User: What surface does this minibinder cover on its target, a fimbrial protein from Gammaproteobacteria?

Target: MKLRIALLAAICISSCASAYAQDTSADLQINGTVNNTESACALSLSSSALALKAVNVSALPAQGGDSVDVSHTDSLGIRMVGDKCKTTGLKFIGNTDKTEGNTLLNSLTADTSAKGVGVGVYNAYGHAIDFSQTLAPSWTVFNGNYAIYMRLVKLTGETPTMGDVQSSLTVQLENL

Starting binder: MEEEAKIEFKKGDNTVEILIIKDGDTLTIITNIITKKKTFAFVQKINLKTGKIETKPLSGLIKL

Predicted structure:
């Protein structure tokens, strides 16, 4: 009697926790590489991993965009130091969606992982990063410190489901 | 010896930044264009002896 009641209570607690976990969460691995001489322009990243802010599946914004408000959005600091940095661009490399090419795909494939959800990456102007091209640093605001901004987004043409997201991003220096 | 010129041009909500670097016989021109909807850029490299111009598109401006 008592043991069976305790098991039902434990199942109920687990169900309540699952209902609250309608949110998605993501871990992003970040790698930095240098494609030219290190003494010319050096790269430093503020972190090698980010835990992105959890978002309720029903509140996921659409991927892409050209005026995304990146205030209060998870960010990665990028520091570039050296005499050649004004002519050194940043290339972002990852497994992106095939439809728009602006969103990092979920590398998790388990049935319990999030589906139809990816990681959107934006510059400080709220423009989605174009992974097919190298980004030019601005000389008018160049102080060696830059940032990109990341959020969970729903993929175009897909229905998002709750679960975990894991993805990776490589930041590479490229001589312009 | 590197020679450098910088041009900033603003009209309305649009900004154009141009960095020009001359290094020997190579002229490198990096243009950033910032609009309300999109930031885009390109680099042009001009061989001053041959007159050959190569242009590569770049993605937008990086800003803190």
């Amino acid at each position: 009697m008592k043991l069976r009641i305790a098991l039902l209570a434990a199942i109920c607690i687990s169900s309540c926790a699952s209902a609250y976990a309608q949110d998605t969460s993501a871990d992003l691995q970040i790698n930095g590489t240098v494609n030219n001489t290190e003494s010319a322009c050096a790269l430093s990243l503020s972190s090698s991993a980010l835990a992105l802010k959890a978002v309720n599946v029903s509140a996921l914004p659409a991927q892409g965009g050209d005026s995304v408000d990146v205030s209060h959005t998870d960010s990665l600091g990028i520091r570039m130091v050296g005499d050649k940095c004004k002519t050194t661009g940043l290339k972002f490399i990852g497994n992106t969606d095939k439809t728009e090419g602006n969103t990092l795909l979920n590398s998790l494939t388990a049935d319990t992982s999030a589906k139809g959800v990816g990681v959107g990456v934006y510059n400080a102007y709220g423009h989605a990063i174009d992974f097919s091209q190298t980004l030019a640093p601005s000389w008018t605001v160049f102080n060696g410190n830059y940032a990109i901004y990341m959020r969970l987004v729903k993929l175009t043409g897909e229905t998002p489901t709750m679960g975990d997201v894991q993805s990776s991003l490589t930041v590479q220096l490229e001589n312009l | 010896m590197e020679e450098e010129a910088k041009i900033e041009f603003k009209k309305g909500d649009n900004t154009v930044e141009i960095l020009i670097i001359k290094d020997g016989d190579t002229l490198t021109i990096i243009t950033n264009i910032i609009t309300k909807k999109k930031t885009f850029a390109f680099v042009q490299k001009i061989n001053l002896k041959t007159g050959k111009i190569e242009t590569k598109p770049l993605s937008g401006l990086i800003k803190l």

Reply: Mostly loops, from around Y125 through W139 to Y146, flanked by helical K84, K86 and T87 and the terminal L176. The binder meets them with its strands and loops, including its tail. Positions up to 64 here are the binder's, and higher numbers are the target's. Every structure and outcome is computed, with no binding measurements behind it.

User: What do the loop mutations K37Y and L64I do?

Reply: The mutant ranks about level with the start, which remains the current lead. Y37 keeps lysine's contact with target D66 and adds a backbone hydrogen bond to H127, while I64 loses leucine's hold on N145 and Y146. Gain and loss may cancel.

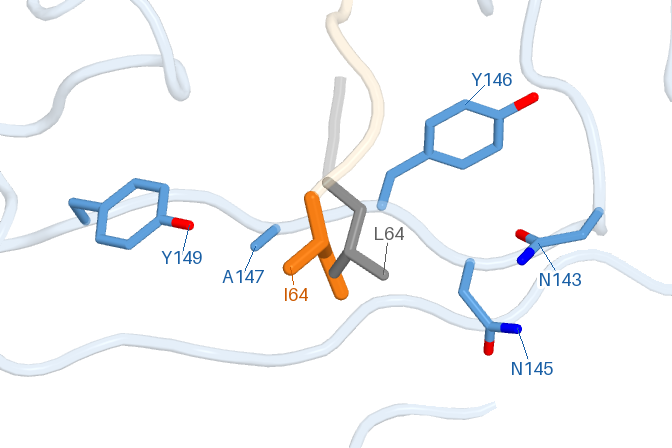
L64I near target N145 and Y146, with the old side chain gray, the new one orange and target residues blue. In every panel, a dashed line is a polar contact in that particular model; the text goes by what most predictions agree on, which may be fewer bonds.

User: And L19G with I62L?

Reply: Predicted affinity is about unchanged, so neither is kept. On strand 2, glycine gives up leucine's packing against target K86 and W139, though binder I21 now reaches W139. In the tail, L62 retains its contacts and adds a backbone hydrogen bond with S138, possibly compensating.

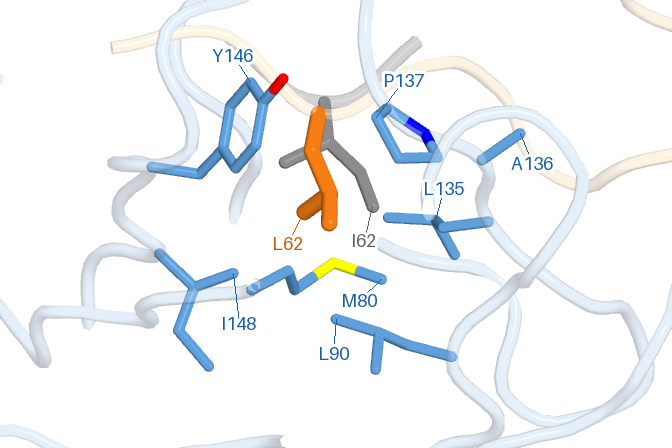
I62L with target L90, L135, A136 and Y146.

User: What about L61I with I62L?

Reply: They are predicted to be harmless, and the lead stands. Position 61 still rests against target Y125 and S138, and 62 against L90, L135 and Y146, as is plausible for swaps between hydrophobic isomers.

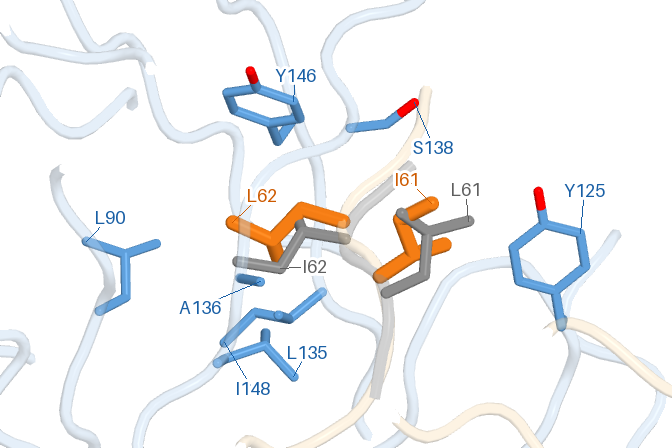
L61I and I62L among target Y125, L135 and Y146.

User: K38Y and L61N?

Reply: The ranking hardly moves, and neither is adopted. Either residue at loop position 38 only grazes target H127. Polar N61 loses the packing against Y125 and S138, and binder K63 and L64 shed contacts too, suggesting that this tail arrangement contributes little.

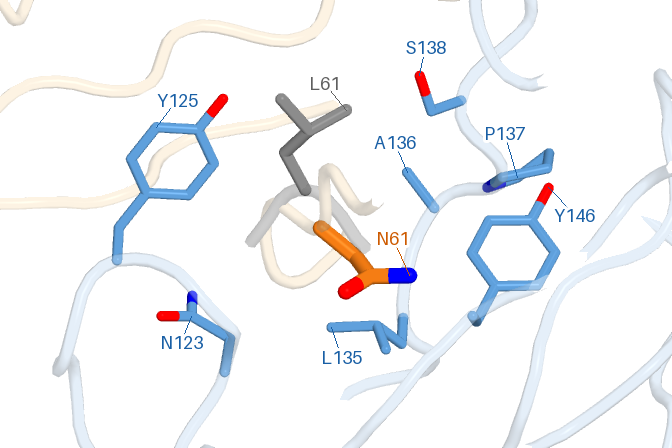
L61N near target N123, Y125 and S138.

User: How do I30R and L58A fare?

Reply: The mutant ranks worse and is dropped. In the lead, strand residues I30 and L58 both lie against target L176, and touch T87 and T134 respectively. Adding charge and trimming a side chain could spoil that packing, but the mutant cannot be placed reliably, so this is conjecture.

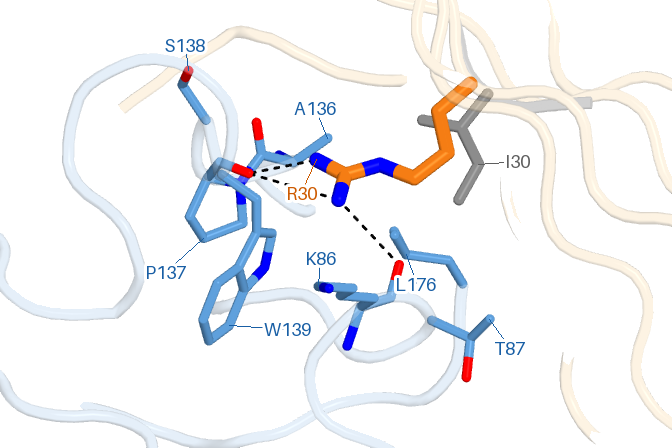
I30R with target T87, P137 and L176.

User: L19E together with S59P?

Reply: Predicted affinity falls, so the lead stays. The mutant's binding geometry is uncertain. L19 had covered target K86 and W139, while S59 paired its backbone with T134. Proline lacks an amide hydrogen and might disturb that pairing, though either mutation could be responsible.

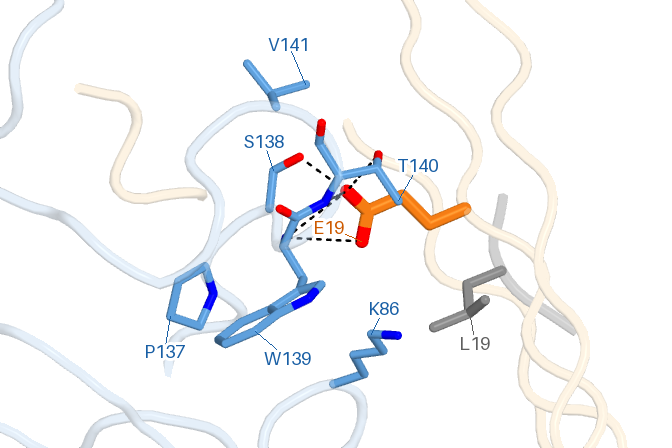
L19E near target K86 and W139.

User: What happens with E17Q and K37R?

Reply: They come out about even and are not retained. E17, on strand 2, had hydrogen-bonded to target S138 and T140, and K37 had touched D66. Both substitutions are conservative, but without a dependable pose their contacts are unknown.

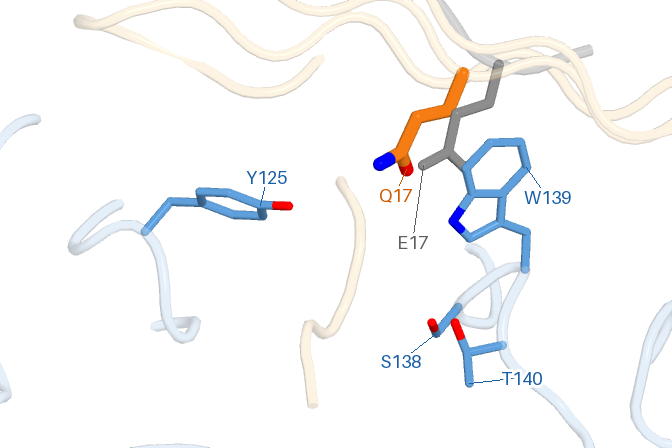
E17Q beside target S138, W139 and T140.

User: And I7L with I62L?

Reply: The prediction is neutral, leaving the lead in place. Position 7, on strand 1, loses only a glancing contact with target W139. L62 stays against L135 and Y146 but lets go of L90 and the A136 backbone, at no apparent cost.

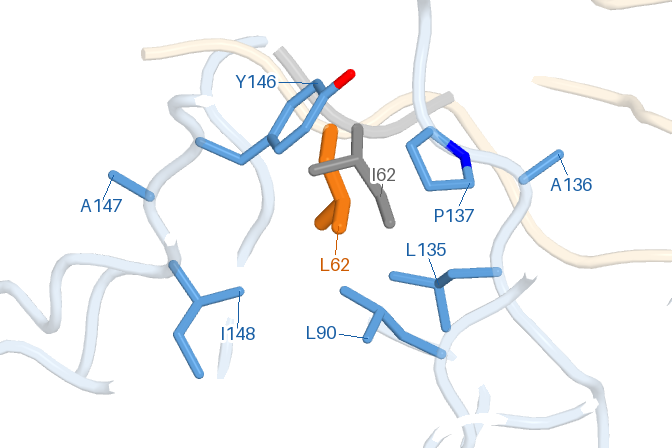
I62L among target L90, L135 and Y146.

User: E17A plus I62D?

Reply: This mutant ranks much like the lead and is set aside. Alanine removes the hydrogen bonds to target S138 and T140, and charged D62 leaves the hydrophobic L90, L135 and Y146 for Y125. The contacts do not explain why such losses are tolerated.

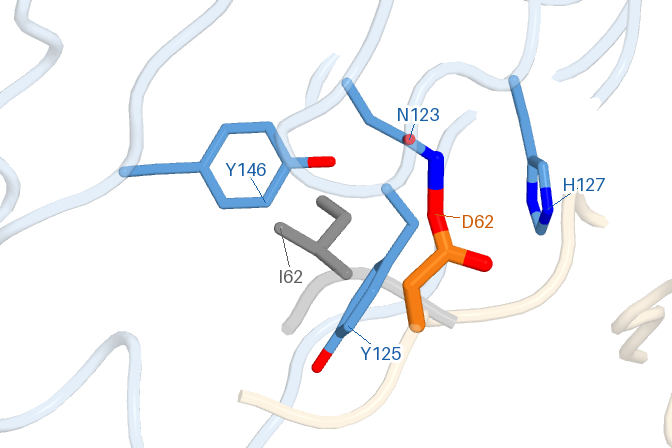
I62D near target Y125 and H127, with the old binder overlaid on the new pose.

User: What does S59Q do?

Reply: Predicted affinity rises, making this the current lead. Serine paired its backbone with target T134 and touched L135. Glutamine keeps both contacts, adds backbone pairing with A136, and hydrogen-bonds to the backbones of D130 and Q133. Its longer reach and amide tip probably fasten the base of the tail to this loop.

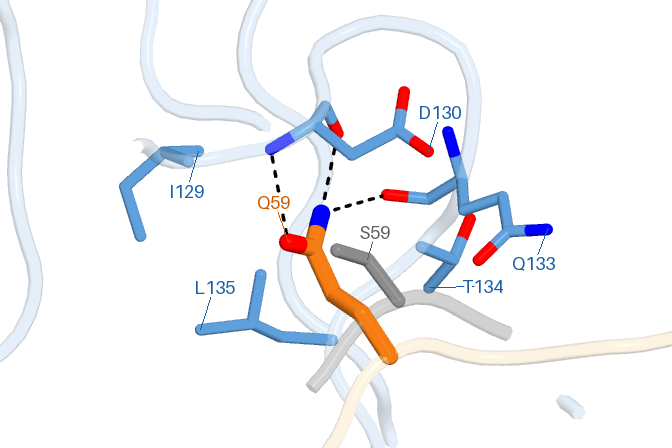
S59Q with target D130, Q133, T134 and L135.

User: How about I62P and L64Q?

Reply: The pair comes out ahead in the prediction and joins the lead. With Q59 present, I62 had been lying on target V141, which L64 only brushed. Now P62 sits against Y125 and H127, Q64 contacts Y125 and makes a backbone hydrogen bond to it, and binder L61 takes up V141. Proline's ring suits aromatic neighbours, but its share of the gain is unknown.

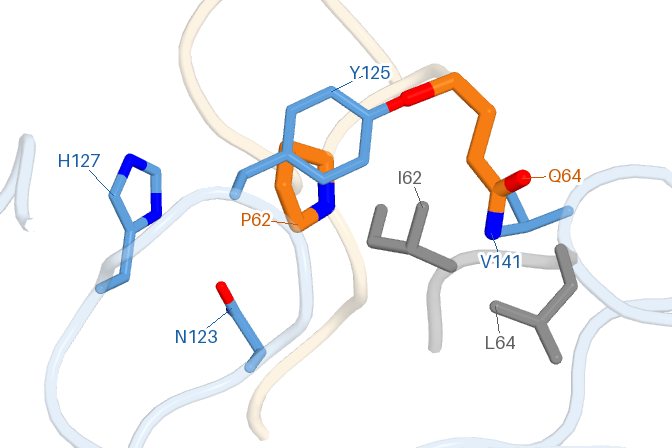
I62P and L64Q near target Y125, H127 and V141, with the old binder overlaid on the new pose.

User: And N32D?

Reply: It ranks far worse and is discarded. N32, on strand 3, hydrogen-bonds to the backbone of target P137. Aspartate cannot donate that bond and would put negative charge near a carbonyl oxygen, a likely cause. Binder I30 also loses P137 and L176, and E17 its bond to the T140 backbone.

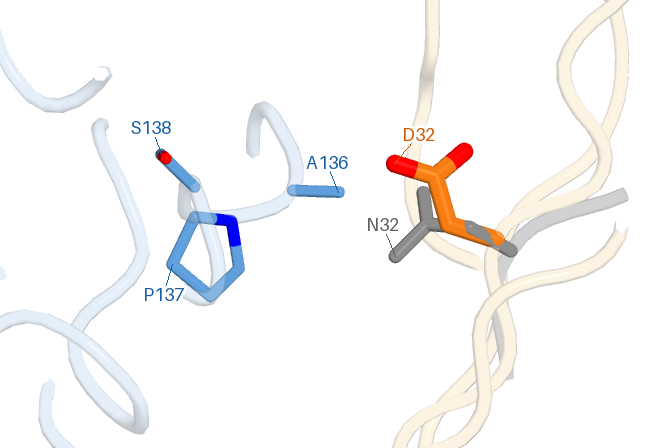
N32D beside target A136, P137 and S138.

User: T39S with L61A?

Reply: Together they are expected to enhance affinity, and both are carried forward. Loop position 39 has no lasting target contact either way. A61 keeps target V141 and F142 while giving up leucine's L135 and Y146. A smaller residue may seat the tail more easily, but the contacts offer no clear explanation.

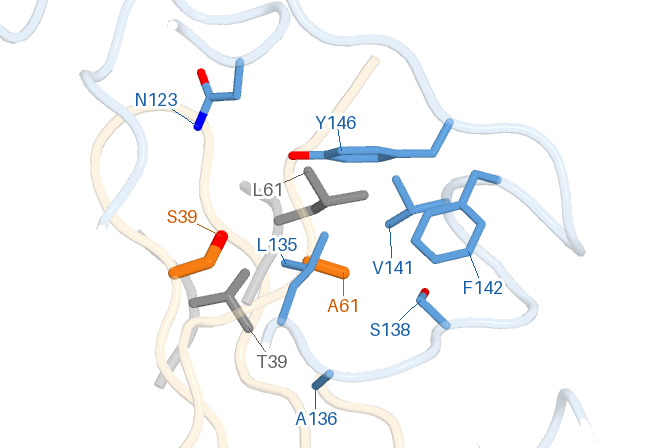
L61A and T39S, with target L135, V141, F142 and Y146.

User: What about P62M?

Reply: Predicted affinity holds steady, and proline stays. In the current lead it touches target N123, Y125 and Y146; methionine trades Y146 for H127. Proline's rigidity therefore seems dispensable.

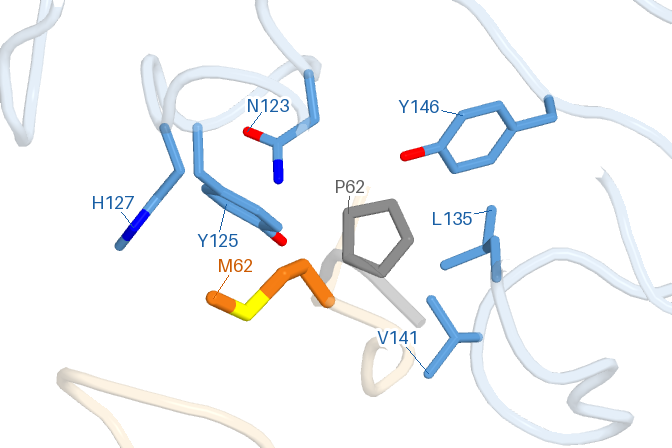
P62M among target N123, Y125, H127 and Y146.

User: K56T?

Reply: It is predicted to be harmless, with no gain to keep. Threonine removes the salt bridge from strand 5 to target E174, so that charge pair apparently adds little, perhaps because water competes for it.

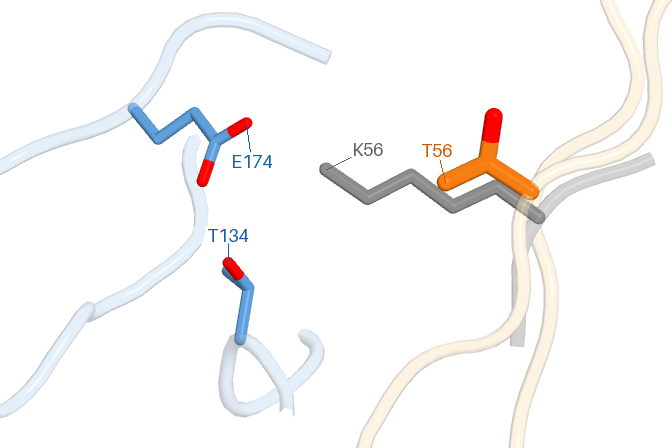
K56T near target T134 and E174.

User: How do K6R and V43L compare?

Reply: The mutant ranks better and becomes the current lead. R6 lies against target W139 as lysine did, and nearby binder E4 gains packing against K86. On strand 4, the longer L43 settles against L176, which valine scarcely reached. Arginine's flat charged group on tryptophan, the added hydrophobic contact, or both could account for it.

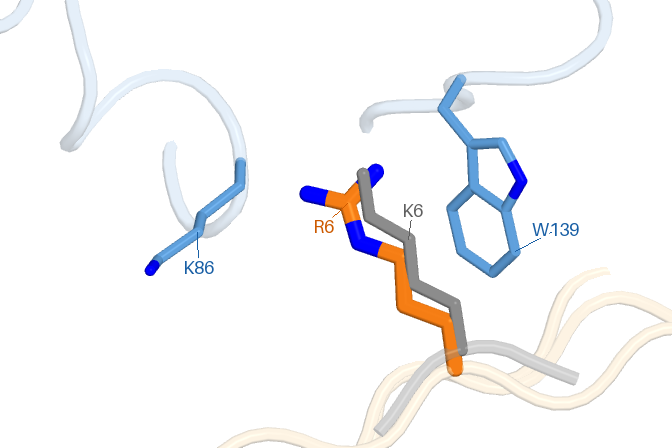
K6R with target K86 and W139.

User: And L19N?

Reply: It is expected to reduce affinity, so leucine stays. Asparagine loses the contact with target K86, binder E2 loses its salt bridge to that lysine, and I34 parts from V141. Leucine may support the lysine's hydrocarbon stem, although glycine was tolerated alongside I62L in the starting design, so the need may depend on context.

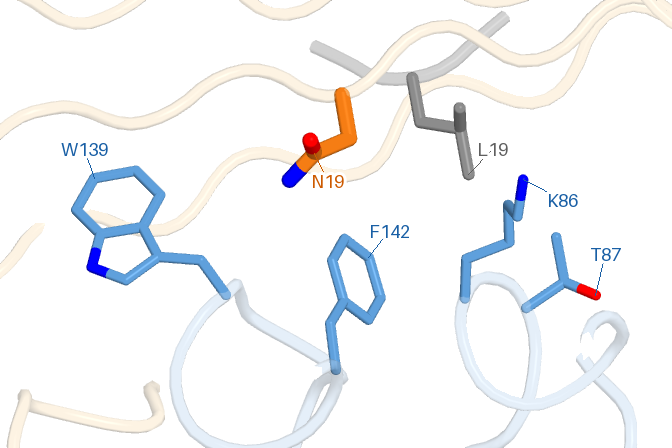
L19N near target K86, T87 and W139.

User: R6P with I7N?

Reply: Predicted affinity falls sharply, and both are rejected. P6 still meets target W139, and N7 loses only a faint contact with it. However, binder E2 loses its salt bridges to K84 and K86, and E4 its packing against K86. Proline and asparagine are poor strand formers, so strand 1 may distort and displace those glutamates.

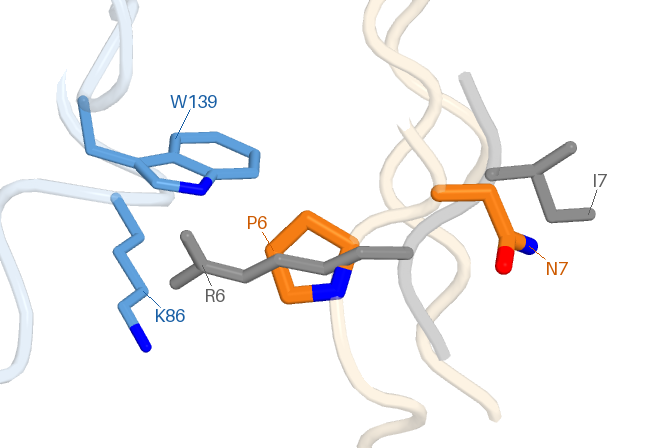
R6P and I7N beside target K86 and W139.

User: What about R6K with K63E?

Reply: This mutant comes out behind in the prediction, and the lead is unchanged. K6 keeps target W139, but the E2 bridge to K84 and the E4 packing against K86 disappear. Position 63 only skims the target either way. That fits a preference for arginine at 6, although neither swap there occurs alone.

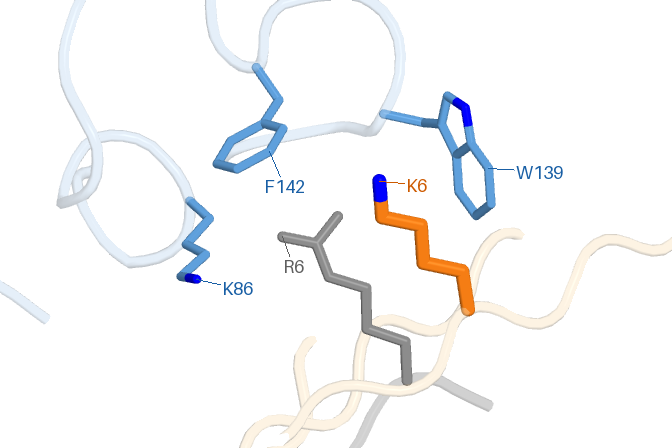
R6K with target K86, W139 and F142.

User: Which design is best overall?

Reply: The one carrying K6R, T39S, V43L, S59Q, L61A, I62P and L64Q. It ranks far better than the start, and its interface is predicted with confidence.

Final binder: MEEEARIEFKKGDNTVEILIIKDGDTLTIITNIITKKKSFAFLQKINLKTGKIETKPLQGAPKQ

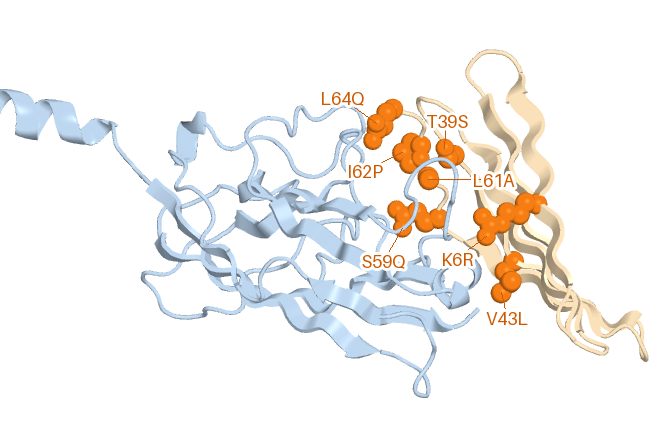
The final complex, with the target pale blue, the binder pale orange and side chains that differ from the start as orange spheres.

User: What does this target want from a binder?

Reply: The predictions most clearly favor neutral amides that bond to the target's loop backbone: Q59 for D130 and Q133, and N32 for P137. They also favor leucine at 19 against target K86, with acidic E2 and E4 meeting the K84 and K86 patch. Paired mutations suggest arginine at 6 on W139, hydrophobic residues at 30, 43 and 58 around T87 and L176, alanine at 61 on V141 and F142, and P62 and Q64 against Y125. Methionine also serves at 62, and the salt bridge at 56 appears optional.

They argue against aspartate at 32 and asparagine at 19. With individual blame less certain, they also disfavor strand-breaking residues at 6 and 7, L19E with S59P, I30R with L58A, and R6K with K63E.